# Mutations in a nanobody designed against a bacteriophage protein

Target, a bacteriophage protein from Pseudomonadota: MNNEKEIRWVGSSYDDILEFPAEARREAGFQLGRLQVGLDPEDWKPFDDLGPGVREVRIRDARGIYRVMYVAKFEEAIYVLHCFQKQTQATSKQDKEVTAVRYRAIVRERKAQT

Starting nanobody, numbered sequentially along the chain: EVQLVESGGGLVQPGGSLRLSCAASGFKLSDYYNSWVRQAPGKGLEWIGRISDSGSIYYNPSLKSLVTISRDNSKNTLYLQMNSLRAEDTATYYCATLAEYDEVPFRMYWGQGTTVTVSS

Structure prediction before any mutation:
């Protein structure tokens, strides 16, 4: 039963998701679990301008709106790029930049292994 | 020690019904999301549905009319009721849950599965 795709946590993303309220953290974990078995999250939005295949998992909680940015198109792993609480309806410029920087770092690292 | 143990599988005739159980130990099911997933021989995993920590249930739309998920928190047990079974429902059925265990949050735990065979 090892059909599960590995999750790789980029930068501080693991520590950041641990700071989510428990209910939001559990939902985020469930959605990531769906990705590991080849399913899409229940609620997601594309963010291809941050990197091809980048998506945002959308999580609502009583204490706020939480997001998990990831890319799953690579065969070896699902990369969790950035986890954060939204302060407004739109994803902030800083959160987009963190995501894009981390995406580019992954692509660079993968290319160096060829 | 975290464990999920499925039971209730077996041979059933087409059109029949079956209830699967998933008994959890080492953690409370109601603290996490719980899912039923199946795998037919030679096929990939197919998600059946999930129940959230708050009790909200969501089903795979293609299976919604055939299945019912419930959870008995006092028995720490997840259930899958299946009706009007067909040969294509032959599969190994797994329960899965996300549980925090010590310092490893977001670990997904799977049971060993219980096999359902729908055959004349």
């Amino acid at each position: 039963m090892n059909n599960e795709k590995e999750i790789r946590w980029v930068g501080s993303s693991y520590d950041d998701i641990l700071e989510f309220p428990a209910e939001a953290r559990r939902e985020a974990g469930f959605q990531l679990g769906r990705l590991q078995v080849g399913l899409d999250p229940e609620d997601w939005k594309p963010f291809d301008d941050l990197g091809p295949g980048v998506r945002e998992v959308r999580i609502r909680d009583a204490r706020g709106i939480y997001r998990v940015m990831y890319v799953a198109k690579f065969e070896e792993a699902i990369y969790v790029l950035h986890c954060f609480q939204k302060q407004t309806q739109a994803t902030s410029k800083q959160d987009k930049e963190v995501t894009a920087v981390r995406y580019r770092a992954i692509v660079r690292e993968r290319k160096a292994q060829t | 020690e975290v464990q999920l143990v499925e039971s209730g599988g077996g041979l059933v005739q087409p059109g029949g019904s079956l209830r699967l159980s998933c008994a959890a130990s080492g953690f409370k099911l109601s603290d996490y999301y719980n899912s039923w997933v199946r795998q037919a021989p030679g096929k990939g995993l197919e998600w059946i549905g999930r129940i959230s920590d708050s009790g909200s249930i969501y089903y795979n739309p293609s299976l919604k009319s055939l299945v019912t998920i419930s959870r008995d928190n006092s028995k720490n047990t997840l259930y899958l009721q299946m009706n009007s079974l067909r040969a294509e429902d032959t599969a190994t059925y797994y329960c899965a849950t996300l549980a925090e265990y010590d310092e490893v949050p977001f670990r997904m735990y799977w049971g060993q599965g219980t096999t359902v065979t729908v055959s004349s």

None of these binders was made or assayed, and all structures and outcomes are computed predictions.

## S56T

S56, in the binder's CDR2, had no consistent contact with the target. With threonine there, the design scored about level with the starting nanobody and was not kept. T56 made no lasting contact either, which probably explains why the added methyl group mattered little.

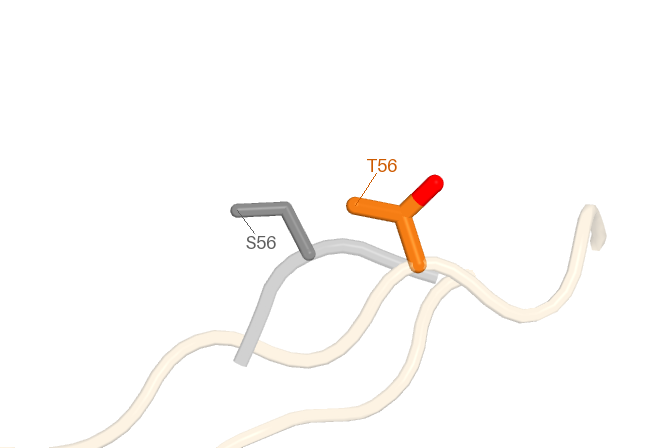
S56T, with the old side chain gray and the new one orange; target residues, blue in close-ups, are too distant to appear. Here and below, any dashes link polar atoms that lie close in one sampled model; only those that persist from model to model count as bonds in the text.

## S35D, E100A and F106Y

Binder S35 grazed target F30, E100 formed a salt bridge with target R25, and F106 lay against target W9, I17, R25 and G29. The triple mutant came out behind the start in the prediction. It could not be placed reliably on the target, so no contacts explain the loss.

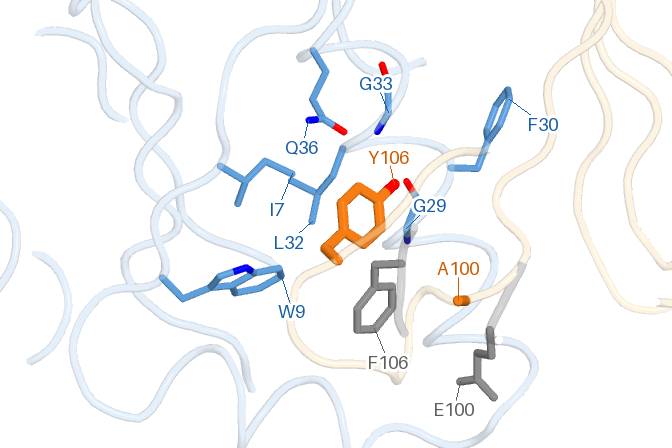
F106Y and E100A, laid onto the earlier pose, with target I7, W9, G29, F30, L32, G33 and Q36.

## D53N, V104G and P105L

In CDR2, D53 formed a salt bridge with target R26. In CDR3, V104 brushed target Y14 and P105 packed against it. This design scored above the start and became the best design so far.

N53 hydrogen-bonded to target E23, G104 lightly touched target L18 and R25, and L105 retained the Y14 contact. Binder F106 also reached target R26. A neutral amide may suit a site near acidic E23, and glycine and leucine may have loosened the loop, but their contributions were not separated here.

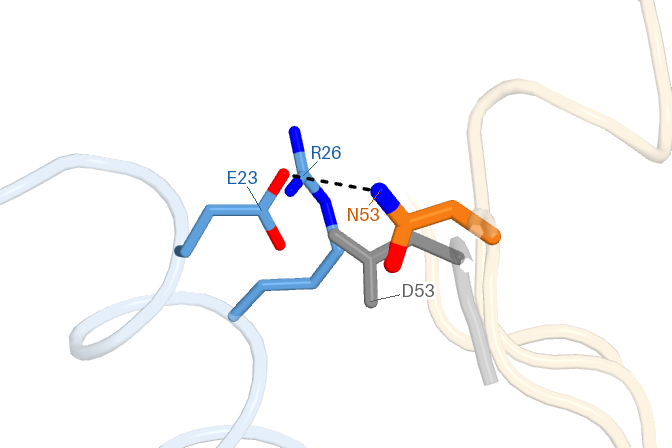
D53N with target E23 and R26.

## E103I

E103, in CDR3, only skimmed target L18. Isoleucine left the prediction essentially unchanged and was not adopted. I103 made a backbone hydrogen bond to target Y14, which brought no evident benefit.

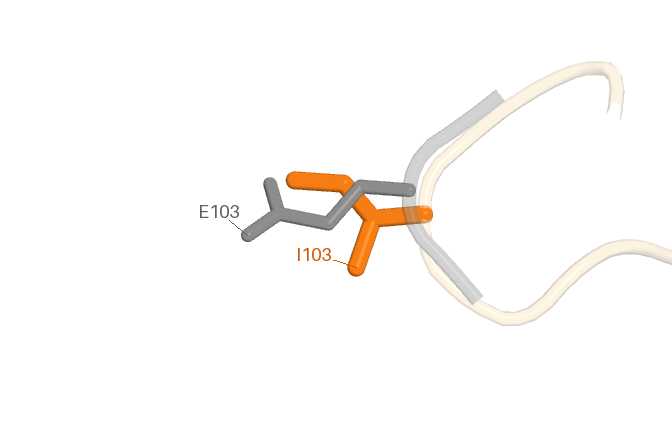
E103I, with no target residue near enough to draw.

## Y33A, R50E and L105T

Y33, in CDR1, covered target R26, E27 and F30 and hydrogen-bonded to E27. Binder R50 touched target F30 and paired with E42, while binder L105 rested on target Y14. The design scored far below the best design so far, and its placement was uncertain. Removing an aromatic ring and putting an acid opposite E42 are plausible causes, although neither was isolated.

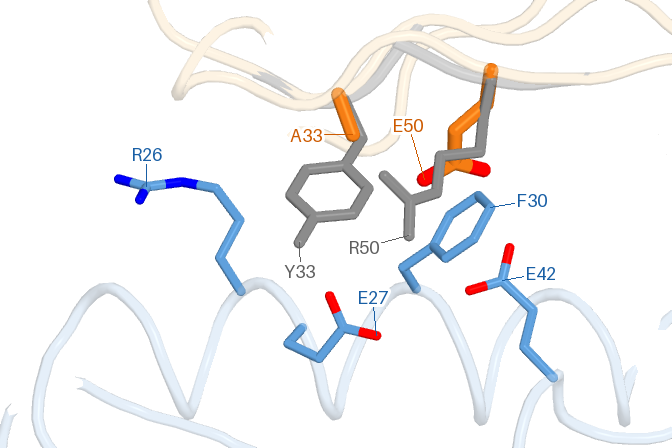
R50E and Y33A, laid onto the earlier pose, with target R26, E27, F30 and E42.

## S52T, Y101I and E103I

Binder S52 and Y101 had no stable target partners, and E103 still only skimmed target L18. The combination came out ahead in the prediction, and all three mutations were carried forward.

I103 packed against target L18 and R25, with a backbone hydrogen bond to Y14, while T52 and I101 remained unengaged. Salt bridges appeared from binder R50 to target E27 and from binder E100 to target R25. Binder Y58 and L105 lost their packing on target E42 and Y14, respectively. Because E103I alone had been neutral, one or both companion mutations probably helped indirectly, perhaps through loop shape.

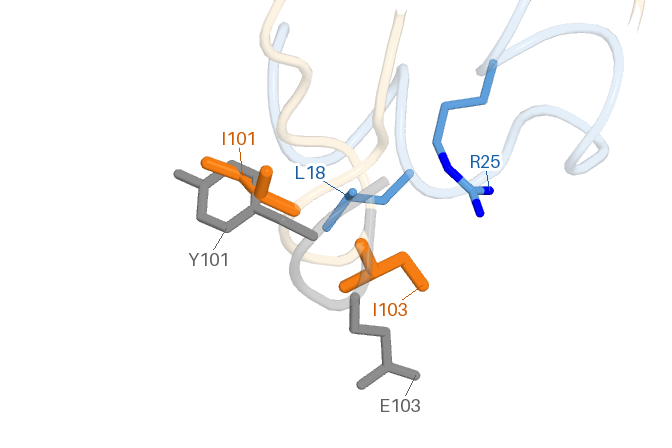
E103I and Y101I with target L18 and R25.

## G104E

G104, in CDR3, made glancing contact with target Y14, L18 and R25. The glutamate design scored below the best design so far. E104 formed a backbone hydrogen bond to Y14, but binder F106 traded target R26 for W9, and binder M108 left target G33. Accommodating a side chain here may have displaced the rest of the loop.

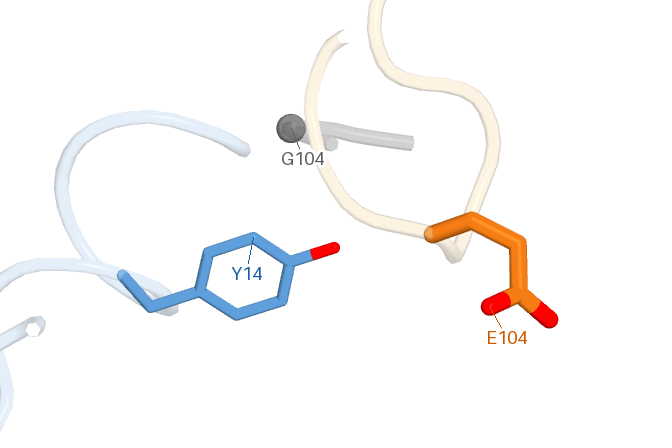
G104E with target Y14, the old binder laid onto the new pose.

## R50Y, L98I and F106H

Binder R50 bridged target E27 and E42 and touched F30. In CDR3, L98 sat on target G29 and F30, and F106 on target R25, R26 and G29. In the prediction, this design came out behind.

The binder shifted. Y50 packed against F30 and E42 and hydrogen-bonded to the latter, I98 retained only F30, and H106 hydrogen-bonded to target Q36. Binder I103 lost its backbone bond to target Y14. The new hydrogen bonds apparently did not repay the lost salt bridges and helix packing.

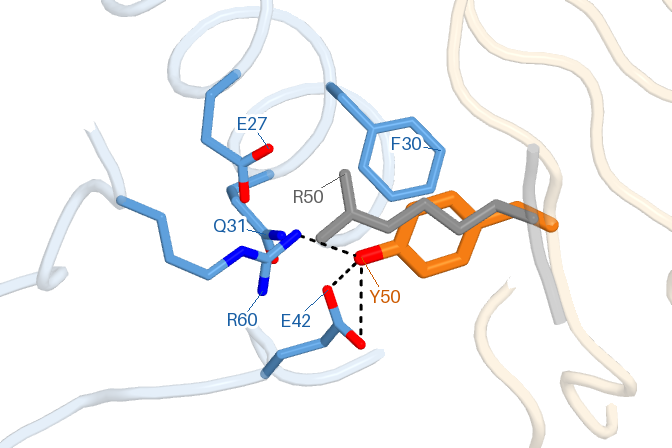
R50Y with target E27, F30, Q31, E42 and R60.

## R50L, E100D and F106Y

These mutations replaced the arginine paired with target E27 and E42, shortened the acid paired with target R25, and added a hydroxyl to the ring over target G29. The result fell far behind the best design so far in the prediction, with no dependable pose. Losing the arginine's charge may have contributed. F106Y had now appeared in two poorly placed designs, but never alone.

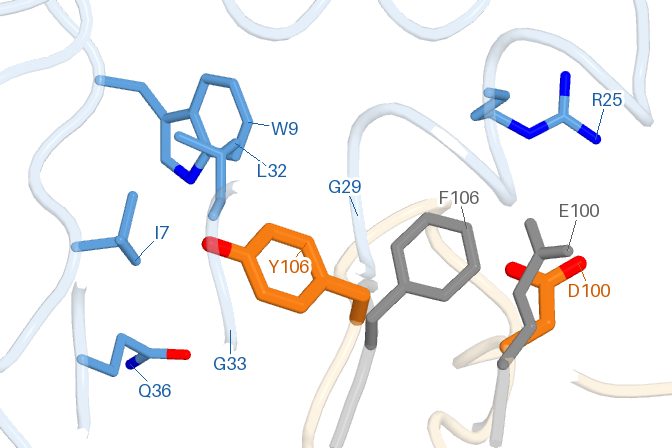
F106Y and E100D with target I7, W9, R25, G29, L32, G33 and Q36.

## N53K, L98V and L105Y

Binder N53 rested against target R26, L98 against target G29 and F30, and L105 just reached target Y14. This design also scored far below the best design so far, and no trustworthy complex emerged. Lysine might be repelled by R26, and valine might be too short to reach the helix, but both explanations are conjecture.

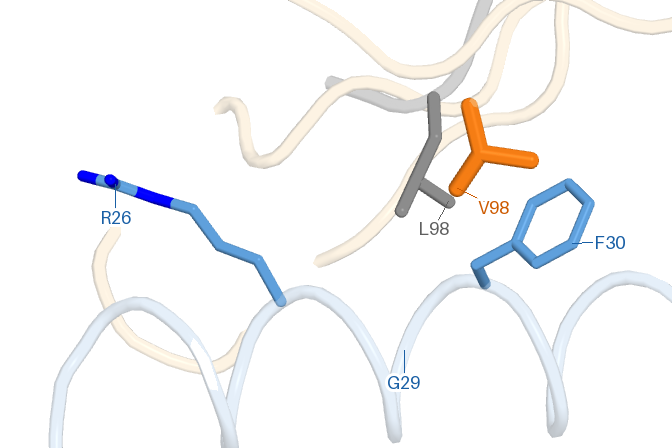
L98V with target R26, G29 and F30.

## G104V

This mutation restored the starting valine where glycine grazed target Y14, L18 and R25. The reversion came out behind in the prediction. V104 made only marginal contact with target W9 and Y14, and binder E100 lost its salt bridge to target R25. With glutamate and valine both disfavored, the loop probably benefited from glycine's small size or backbone freedom.

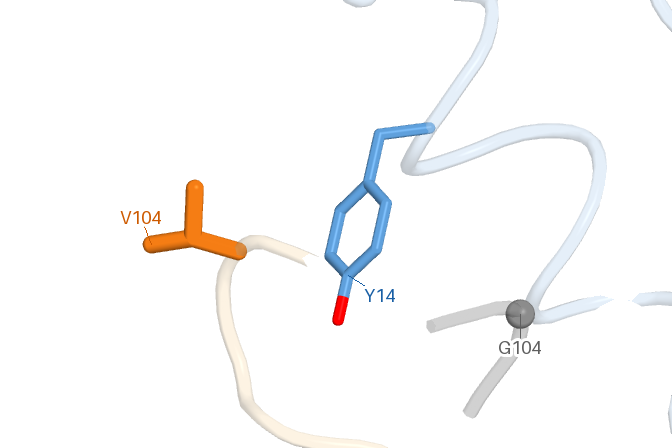
G104V with target Y14, the old binder laid onto the new pose.

## M108F

M108, late in CDR3, packed against target F30 and G33. The phenylalanine design scored far above the best design so far and replaced it.

F108 kept the same partners. Glycine leaves an open patch on a helix, and a rigid, flat ring may cover G33 and meet F30 better than flexible methionine. Elsewhere, binder L105 gained packing on target W9 and Y14, and binder R107 paired with target E4. Binder Y94 left target M1 and the E100 bridge to target R25 disappeared, suggesting that neither contact was essential.

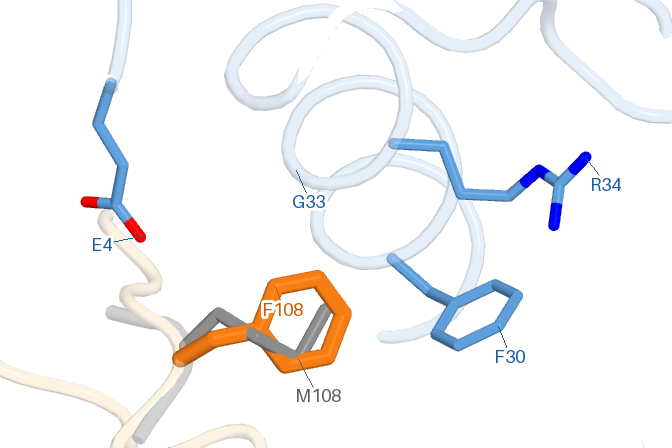
M108F with target E4, F30, G33 and R34.

## R50K

Binder R50 paired with target E27 and E42 and lay on F30, but was also near the target's positively charged R60. With lysine, the design came out behind in the prediction. K50 kept both salt bridges and the packing without the close approach to R60, so the contacts do not explain the loss. Arginine's broad, planar end may span the two acids better.

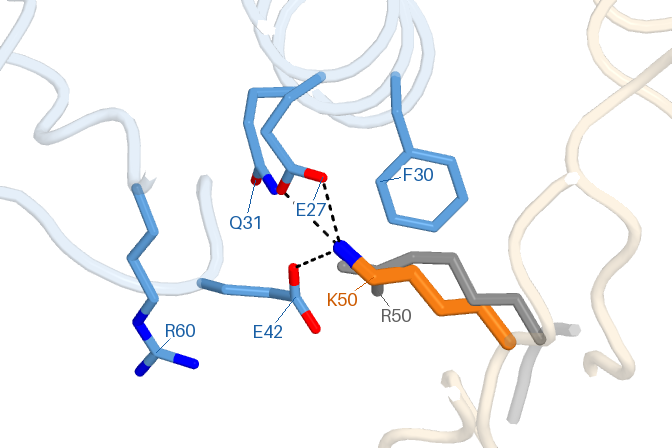
R50K with target E27, F30, Q31, E42 and R60.

## Y33L, G104P and R107K

Binder Y33 contacted target R26, E27 and F30, G104 brushed target Y14, L18 and R25, and R107 paired with target E4. Together, the mutations scored far below the best design so far.

L33 retained only F30, P104 packed against Y14, and K107 had no regular partner. Binder I103 lost its backbone bond to Y14, and F106 its R26 contact. New contacts from binder Y94, L98 and E100 to target M1, R26 and R25, respectively, did not compensate. Reduced coverage at position 33 and a stiffer loop were likely contributors.

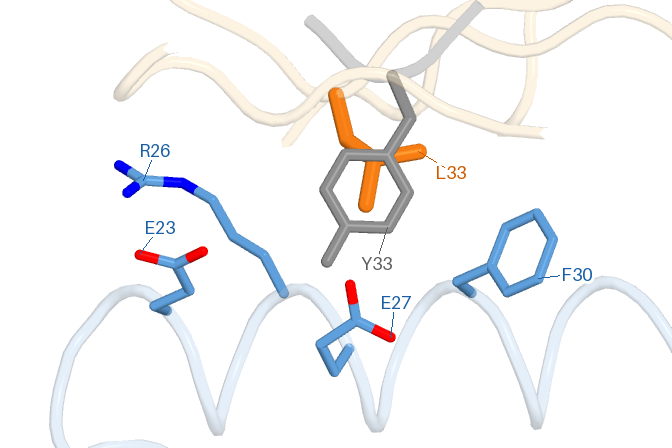
Y33L with target E23, R26, E27 and F30.

## D102E

D102, in CDR3, made no persistent target contact. Lengthening it made no appreciable difference to the prediction, and aspartate was retained. E102 was equally unengaged. Binder R50 no longer sat close to target R60, while binder R107 lost its bridge to target E4, changes that may have been minor or offsetting.

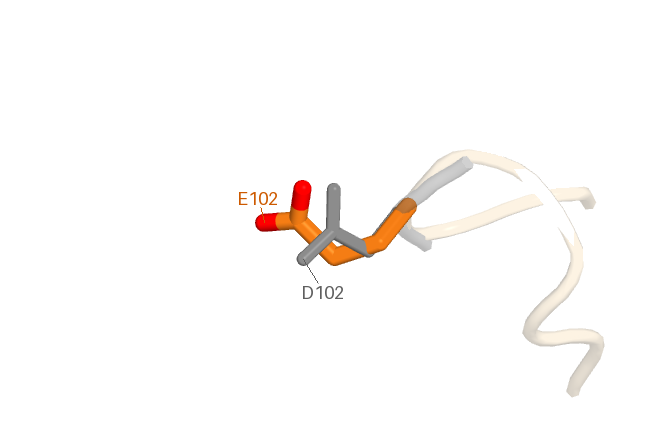
D102E, with no target residue near enough to draw.

## K28T, S54L and Y58D

K28 in CDR1 and S54 and Y58 in CDR2 all lacked stable target contacts. The design scored about level with the best design so far and was not kept. Of the new residues, only L54 reached the target, grazing E23. Binder R50 lost its bridge to target E42, so that pairing may have been dispensable in this setting.

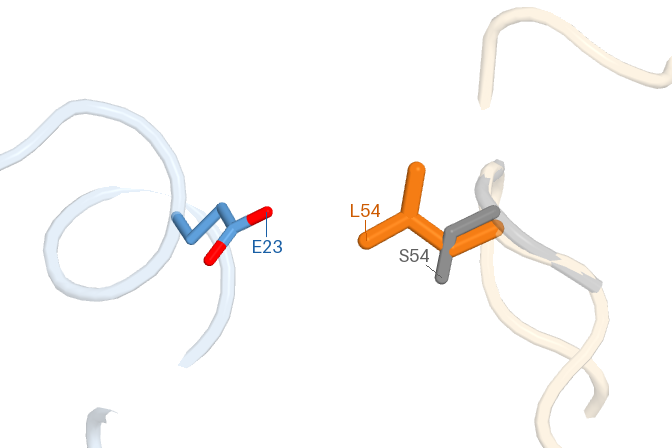
S54L with target E23.

## Final design and what the predictions favored

The best design overall carried S52T, D53N, Y101I, E103I, V104G, P105L and M108F. It scored far above the starting nanobody, and its interface was predicted with confidence.

Final sequence: EVQLVESGGGLVQPGGSLRLSCAASGFKLSDYYNSWVRQAPGKGLEWIGRITNSGSIYYNPSLKSLVTISRDNSKNTLYLQMNSLRAEDTATYYCATLAEIDIGLFRFYWGQGTTVTVSS

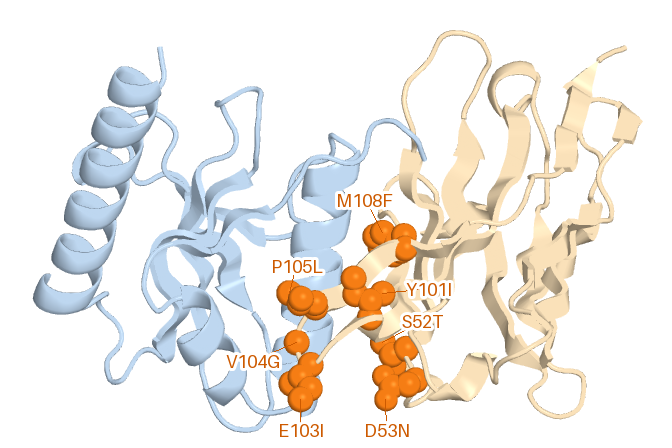
The final complex, with the target pale blue, the binder pale orange and side chains that differ from the start as orange spheres.

The predictions favored aromatic and aliphatic coverage of the target helix around G29, F30 and G33. Phenylalanine at binder position 108 was the clearest single gain. Binder Y33, L98 and F106 covered the same helix, and designs replacing them all fell behind, although always with other mutations present. Framework L45, W47 and W110 extended the interface to target M1, R34, V37 and L39.

Opposite target E27 and E42, arginine at binder position 50 was preferred even to lysine. Near target W9, Y14 and L18, the favored loop had glycine at 104 between hydrophobic I103 and L105. Those two residues, like neutral N53 beside target R26, were supported only in combinations.

The predictions argued against adding a side chain at 104, replacing R50 and, less certainly, shrinking Y33 or making F106 more polar. Conservative mutations at binder positions 56 and 102, outside the contact surface, offered no predicted gain.